# Side-chain swaps in a nanobody against a DUF5615 protein

The nanobody covered a surface of strands, flanking helices and loops on its target, a bacterial DUF5615 domain-containing protein, where hydrophobic side chains lay among charged ones. Every structure described here, and every gain, loss or absence of change, was computed rather than measured.

Target sequence: MARLYANENFPFPVVVALRKLGHDVLTSQDAGNAGRAVPDEEVLKFAIAQGRILLTINRKHFIKLHRVSAKHAGIIVCTYDPDFVGQANRIAVFLQTHAPLDNELIRINRPV

Starting nanobody: AVQLQASGGGFVQPGGSLRLSCAASGFSISTNNMGWFRQAPGKEREFVSYIRAKNGITYYADSVKGRFTISRDNSKNTVYLQMNSLRAEDTATYYCAKTELVLFYVNEGDFDYWGQGTQVTVSS

Structure prediction before any mutation:
């Protein structure tokens, strides 16, 4: 079981599927951060404070933040995939096979 | 400045072997993930192999599984590609590349620096 924080624009059906697989996923809505235009730096700070792996589809800003400081519980950046159940399964497989993820920036792409 | 110097290419008969080297400077391969790609004339660049710095997890394209082995020597800051049982379709320019990203399902667009490449030619 992993502890994750899903950024506001992360697809909620993937969150639901991850929760069904036994992962503890906190969303920006659960945390009261939804609809507040929270800067990506503050999103990452919140995930760090919660001891959670950040889960997002926003690659560009989080790569820059990671280069400034790699000190975090992990950042998973997914390519958008309308196969939400498949995406959740890929994330779950990655978590099982690649832990620990602290201080790493992870890119999960769609299968070839 | 980041540099990747690929070498070890050449001419080889089918069934032969070659070992490619990718010497890195300006960064450490102990903290950067590394990959090999290849491009034959008139074809798109394709993935060959990838190695994760942290724990050495490797991935291979299906076309090279069981024949190619990626490895590294952190003390020499160098990544290798051992190519065995070479075939005519392995003829290409081979490129090494680096990324800070830990990748699941490797895509060439996720690599942030590329070497110039070394030519491998497999013919009778």
């Amino acid at each position: 079981m992993a502890r994750l924080y899903a950024n506001e624009n992360f697809p909620f059906p993937v969150v639901v599927a991850l929760r069904k697989l036994g992962h503890d996923v906190l969303t920006s809505q659960d945390a009261g951060n939804a609809g507040r235009a929270v800067p990506d730096e503050e999103v990452l700070k919140f995930a760090i404070a919660q001891g959670r792996i950040l889960l997002t589809i926003n690659r560009k800003h989080f790569i820059k933040l990671h280069r400034v400081s790699a000190k975090h519980a992990g950042i998973i950046v997914c390519t958008y995939d309308p196969d939400f159940v498949g995406q959740a399964n890929r994330i779950a497989v990655f978590l099982q096979t690649h832990a620990p993820l602290d201080n790493e920036l992870i890119r999960i792409n769609r299968p070839v | 400045a980041v540099q990747l110097q690929a070498s070890g290419g050449g001419f080889v008969q089918p069934g032969g072997s070659l070992r490619l080297s990718c010497a890195a400077s300006g960064f450490s391969i102990s903290t950067n993930n590394m990959g090999w790609f290849r491009q034959a004339p008139g074809k798109e660049r394709e993935f060959v192999s990838y190695i994760r710095a942290k724990n050495g997890i490797t991935y291979y394209a299906d076309s090279v599984k069981g024949r190619f082995t990626i490895s590294r020597d952190n003390s020499k800051n160098t990544v290798y590609l051992q190519m065995n049982s070479l075939r005519a379709e392995d003829t290409a320019t081979y490129y090494c590349a680096k990324t800070e990203l830990v990748l699941f399902y490797v895509n060439e667009g996720d690599f942030d620096y590329w070497g110039q490449g070394t030519q491998v030619t497999v013919s009778s």

Numbering is sequential along each chain and follows no antibody scheme. At the start, the binder's CDR3 loop paired backbone to backbone with target L105, R107 and N109, while CDR2 met the stretch from target H98 to E104. Each mutant was made from the running best and compared with it.

## Mutant 1: L101W

The CDR3 swap L101W was predicted to be beneficial. Leucine had rested against target I63, L105 and R107. Tryptophan kept these partners and also reached R59, V77 and I106, suggesting that its broad ring filled the space between helix and strands more fully. Although binder D112 lost its salt bridge to target R67, this mutant became the running best.

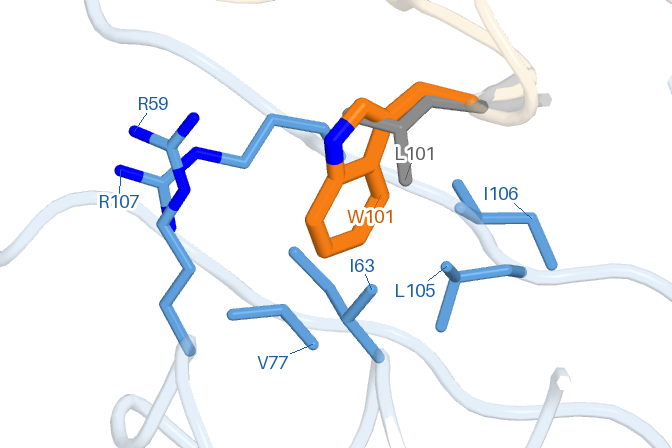
L101W beside target R59, I63, V77 and L105 to R107, with the old side chain gray, the new one orange and target residues blue. Throughout, dashed lines are the polar contacts of just the one model drawn; the description keeps to bonds found in a majority of the models.

## Mutant 2: K54R

Predicted affinity was higher with K54R, in CDR2. Like lysine, arginine hydrogen-bonded to the backbone of target P100 and D102 and paired with E104. It added packing against P100 and a salt bridge to D102, probably because its wide guanidinium group could span neighbouring acids. The swap was carried forward.

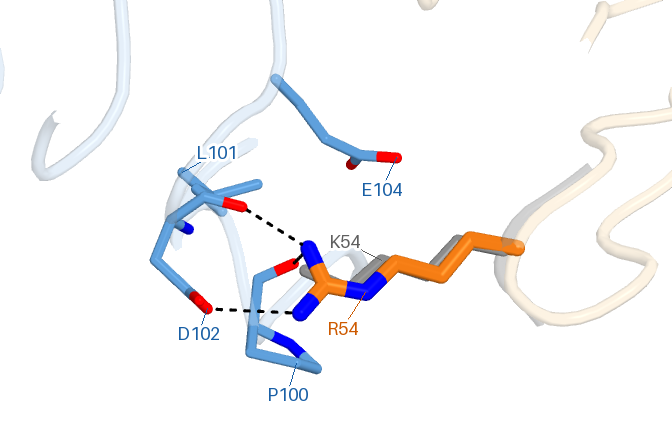
K54R with target P100, L101, D102 and E104.

## Mutant 3: F104I

With F104I in CDR3, the design ranked worse. Isoleucine preserved the backbone pairing and still touched target F94 and I108, but gave up the ring's contacts with R90, V93 and H98. It appeared too short to cover this patch, and F104 was retained.

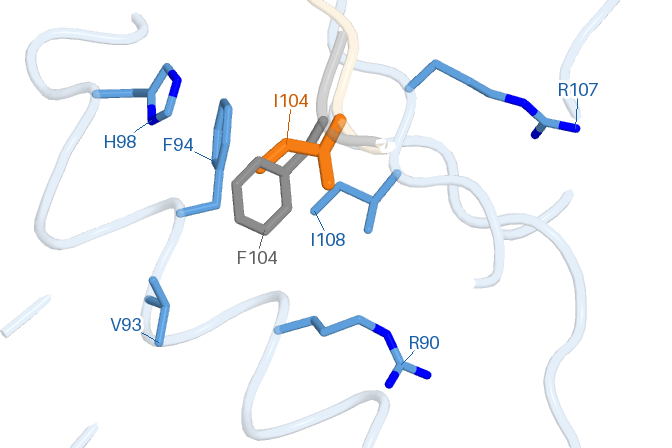
F104I among target R90, V93, F94, H98, R107 and I108.

## Mutant 4: V102W

V102W, also in CDR3, was predicted to be deleterious. Tryptophan kept valine's contacts with target F94, E104 and I106 and added H98. However, binder R52 lost its hydrogen bonds to the backbone of target H98 and P100, and binder R54 its bond to P100. The bulky ring may have crowded CDR2, and valine stayed.

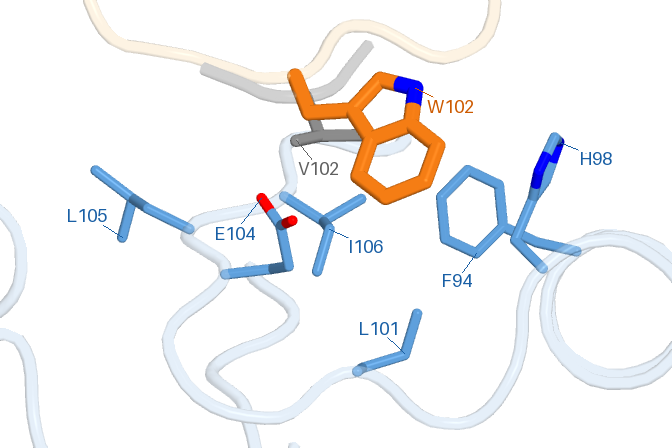
V102W near target F94, H98, E104 and I106.

## Mutant 5: D110E

Predicted affinity was lower after the CDR3 swap D110E. Glutamate reproduced aspartate's salt bridges to target R59 and R107 and its hydrogen bond to N109, and also lay against R107. Elsewhere, binder I57 and F104 parted from target H98, and binder V102 from target I106. Accommodating the longer acid perhaps shifted the binder, and the swap was dropped.

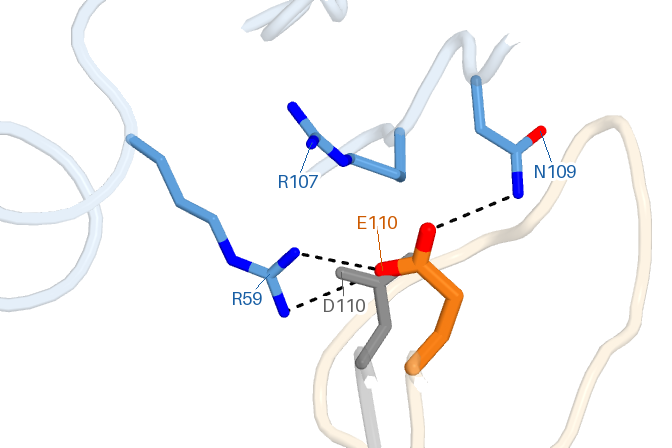
D110E with target R59, R107 and N109.

## Mutant 6: Y105H

The mutant carrying Y105H in CDR3 ranked worse. Tyrosine had stretched across target R90, N109, R110 and P111, whereas histidine kept only the packing and backbone hydrogen bond with N109. Binder F104 also lost touch with target V93. The smaller, more polar ring probably covered too little surface, and Y105 remained.

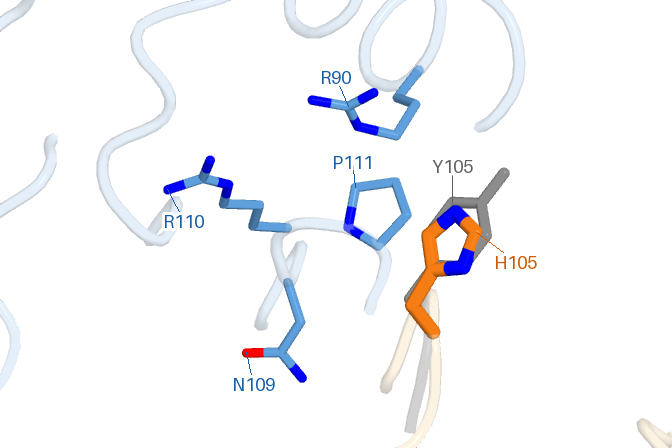
Y105H beside target R90, N109, R110 and P111.

## Mutant 7: V102W and F104I

Together, V102W and F104I were predicted to be deleterious. The losses seen with each alone recurred: binder I104 fell short of target R90, V93 and H98, while binder R52 and R54 lost hydrogen bonds to the target backbone. Shrinking one side chain apparently did not make room for enlarging the other, and neither swap was kept.

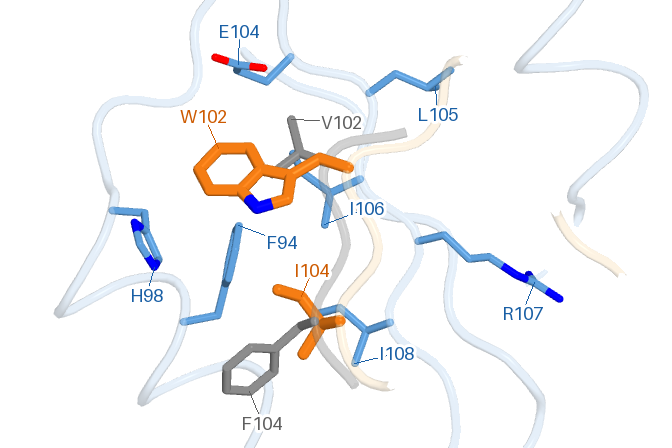
V102W and F104I with target F94, H98 and E104 to I108.

## Mutant 8: Y105R

Y105R lowered predicted affinity. Arginine retained the backbone hydrogen bond to target N109 but, of tyrosine's packing partners, only P111. Binder F104 also lost its contact with target I108 and its backbone bond to N109. Like histidine, arginine seemed a poor substitute for the broad ring, and its charge may have been unwelcome near target R90 and R110. The running best was unchanged.

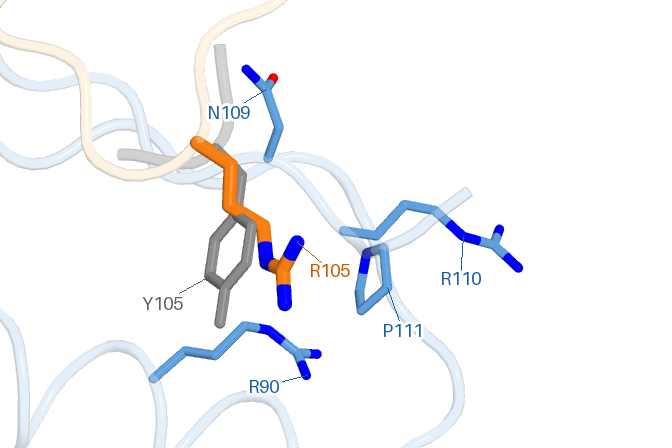
Y105R beside target R90, N109, R110 and P111.

## Mutant 9: E100Y

The CDR3 swap E100Y was predicted to be neutral. Tyrosine stayed against target R67 and exchanged glutamate's salt bridge there for packing with I63 and L105. Meanwhile, binder R54 lost its hydrogen bond to target P100 and its packing against E104. Gains and losses plausibly cancelled, and the running best kept E100.

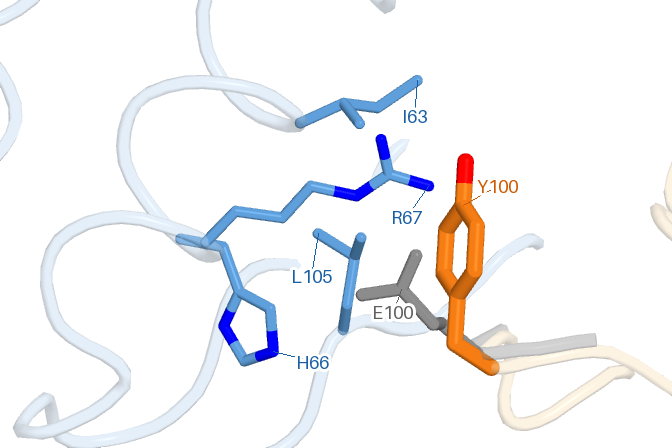
E100Y among target I63, H66, R67 and L105.

## Mutant 10: R54F

R54F ranked worse than the running best. Phenylalanine touched target N103 and E104 but could not supply arginine's salt bridges or its hydrogen bonds to the target backbone. Contacts around target H98 were rearranged, and binder F104 lost its backbone bond to target N109. This acidic patch appeared to prefer a positively charged donor, and R54 stayed.

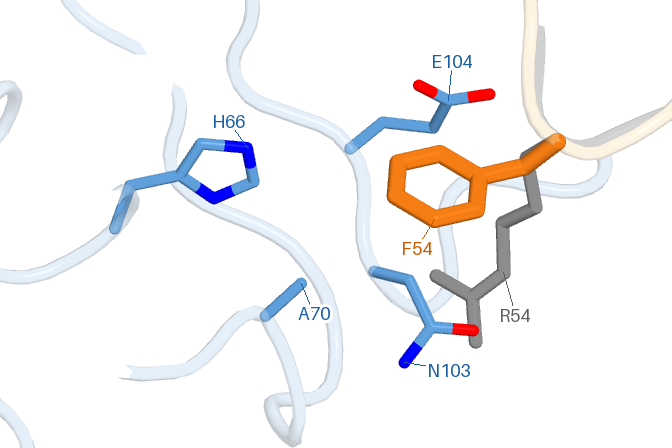
R54F near target H66, A70, N103 and E104, with the old binder laid onto the new pose.

## Mutant 11: V102I

Predicted affinity was lower with V102I. Isoleucine held the backbone pairing and touched target F94 and E104, but lost valine's contact with I106. Binder R54 lost its bond to target P100, binder I57 left target H98, and binder Y59 traded its hydrogen bond to H98 for packing. Even an extra methyl group seemed enough to disturb CDR2, and the swap was discarded.

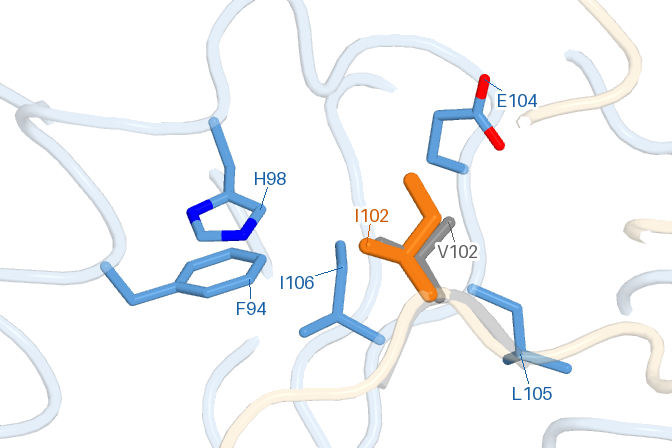
V102I near target F94, H98, E104, L105 and I106.

## Mutant 12: N32Y and L103S

Combining N32Y in CDR1 with L103S in CDR3 was predicted to be beneficial. Binder position 32 had no steady contact with the target before or after. Leucine at 103 had leaned on target R107, while serine only grazed H98, R107 and N109.

Binder Y59 gained packing against target H98, as did binder D110 against target R107, but binder R54 and I57 lost contacts. These shifts did not explain the improvement, and neither swap was tested alone. Both entered the running best.

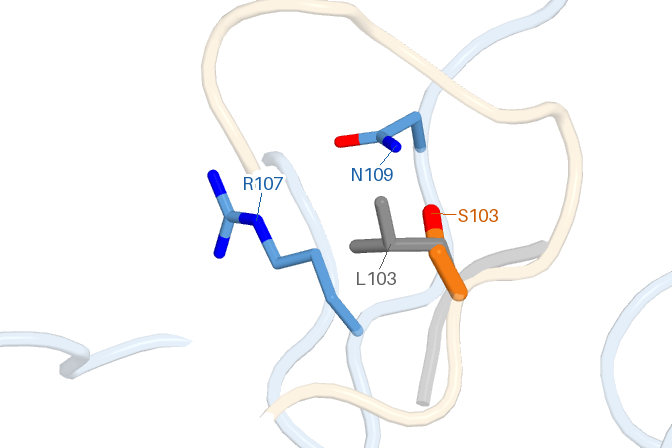
L103S with target R107 and N109.

## Mutant 13: F104I

Repeated on the new running best, F104I ranked far worse. Isoleucine touched target V93, F94 and I108 but missed R90 and H98, and this time the backbone hydrogen bonds to R107 and N109 also disappeared. That loss of strand pairing may account for the heavier penalty. Phenylalanine was again retained.

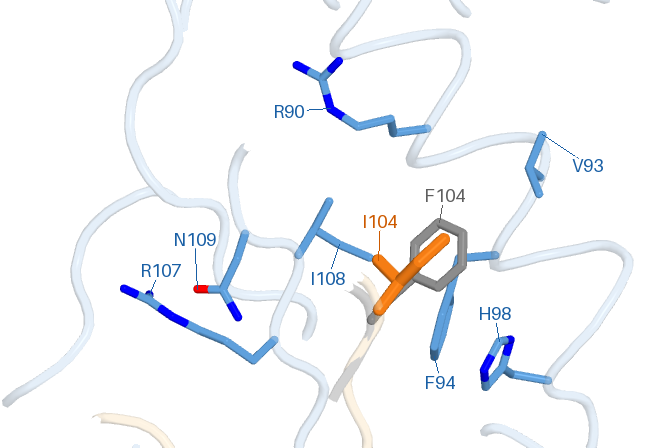
F104I among target R90, V93, F94, H98 and R107 to N109.

## Mutant 14: Y59Q and V102I

With Y59Q in CDR2 and V102I in CDR3, predicted affinity was much lower. Glutamine scarcely reached target H98, against which tyrosine had rested, and binder F104 lost that partner too. Isoleucine added contact with target I106, while binder Y105 reached target R110 and binder D112 paired with target R67. Uncovering H98 may have outweighed these gains, but V102I had already been unfavorable alone, so the drop could not be assigned to Y59Q. Neither was kept.

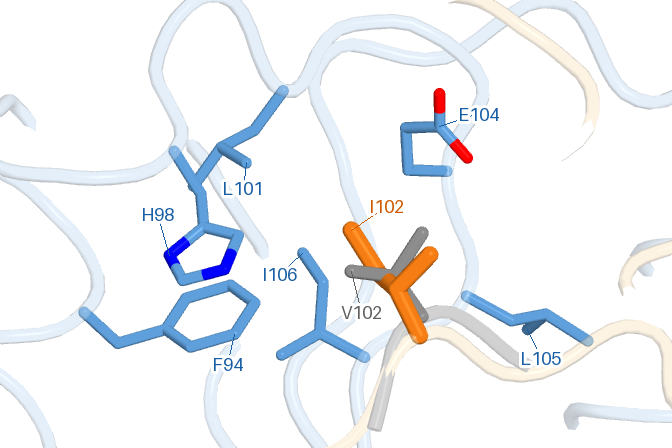
V102I beside target F94, H98, L101, E104 and I106.

## Mutant 15: V102W

On the updated running best, V102W was predicted to be strongly deleterious. Tryptophan added target H98 and I106 to valine's contacts, yet binder R52 again lost its bonds to the backbone of target H98 and P100. Binder R54 shifted its packing from target P100 to E104. Extra bulk once more seemed to come at the expense of CDR2, and V102 remained.

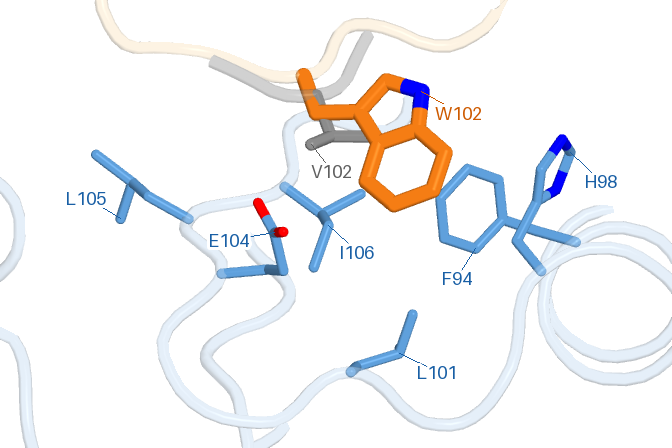
V102W beside target F94, H98, L101, E104 and I106.

## Mutant 16: R52H and V102R

The pair R52H and V102R ranked far worse and was discarded. Binder R52 had bonded to the target backbone and formed a salt bridge with target E104, while binder V102 had sat against target F94 and E104. The mutant could not be placed reliably on the target, so its contacts were unknown. Shortening the first side chain or putting a long, charged one at the second could each have contributed.

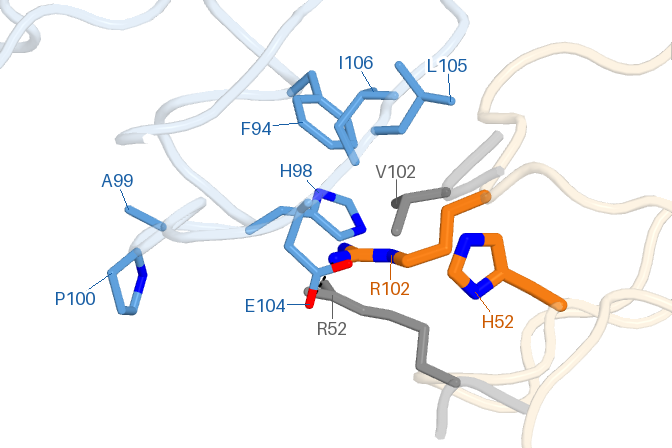
R52H and V102R with target F94, H98, P100 and E104.

## What the target wants from a binder

The best design overall was mutant 12, which carried N32Y, K54R, L101W and L103S. It ranked far better than the start, and its interface was predicted with confidence.

Final nanobody: AVQLQASGGGFVQPGGSLRLSCAASGFSISTYNMGWFRQAPGKEREFVSYIRARNGITYYADSVKGRFTISRDNSKNTVYLQMNSLRAEDTATYYCAKTEWVSFYVNEGDFDYWGQGTQVTVSS

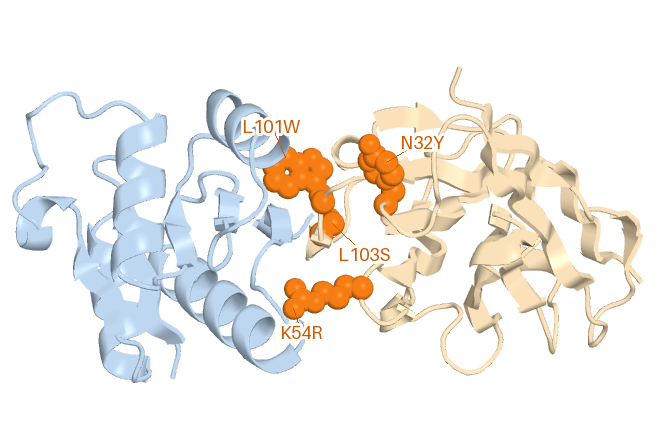
The whole final complex, with the target pale blue, the binder pale orange and side chains that differ from the start as orange spheres.

The predictions favored a CDR3 that paired with the backbone of target L105, R107 and N109 and spread large aromatic side chains over the adjoining surface. Binder W101 reached toward target I63 and V77, binder F104 covered the patch around target F94 and I108, and binder Y105 spanned target R90 to P111 across the fold. Among these rings, position 102 did best as a compact valine. Aspartate was preferred to glutamate at binder position 110, whereas position 100 accepted glutamate or tyrosine. Binder Y32 and S103 were supported only as a pair.

In CDR2, the predictions favored arginines at 52 and 54, which supplied positive charge and hydrogen bonds to the target from H98 to E104, with binder Y59 beside H98. The evidence was firmest at 54, since 52 and 59 were changed only alongside other swaps. The predictions argued against replacing the charge at binder position 54 with a hydrophobic ring, giving up the broad rings at 104 and 105, or enlarging 102, even when the larger residue touched more of the target.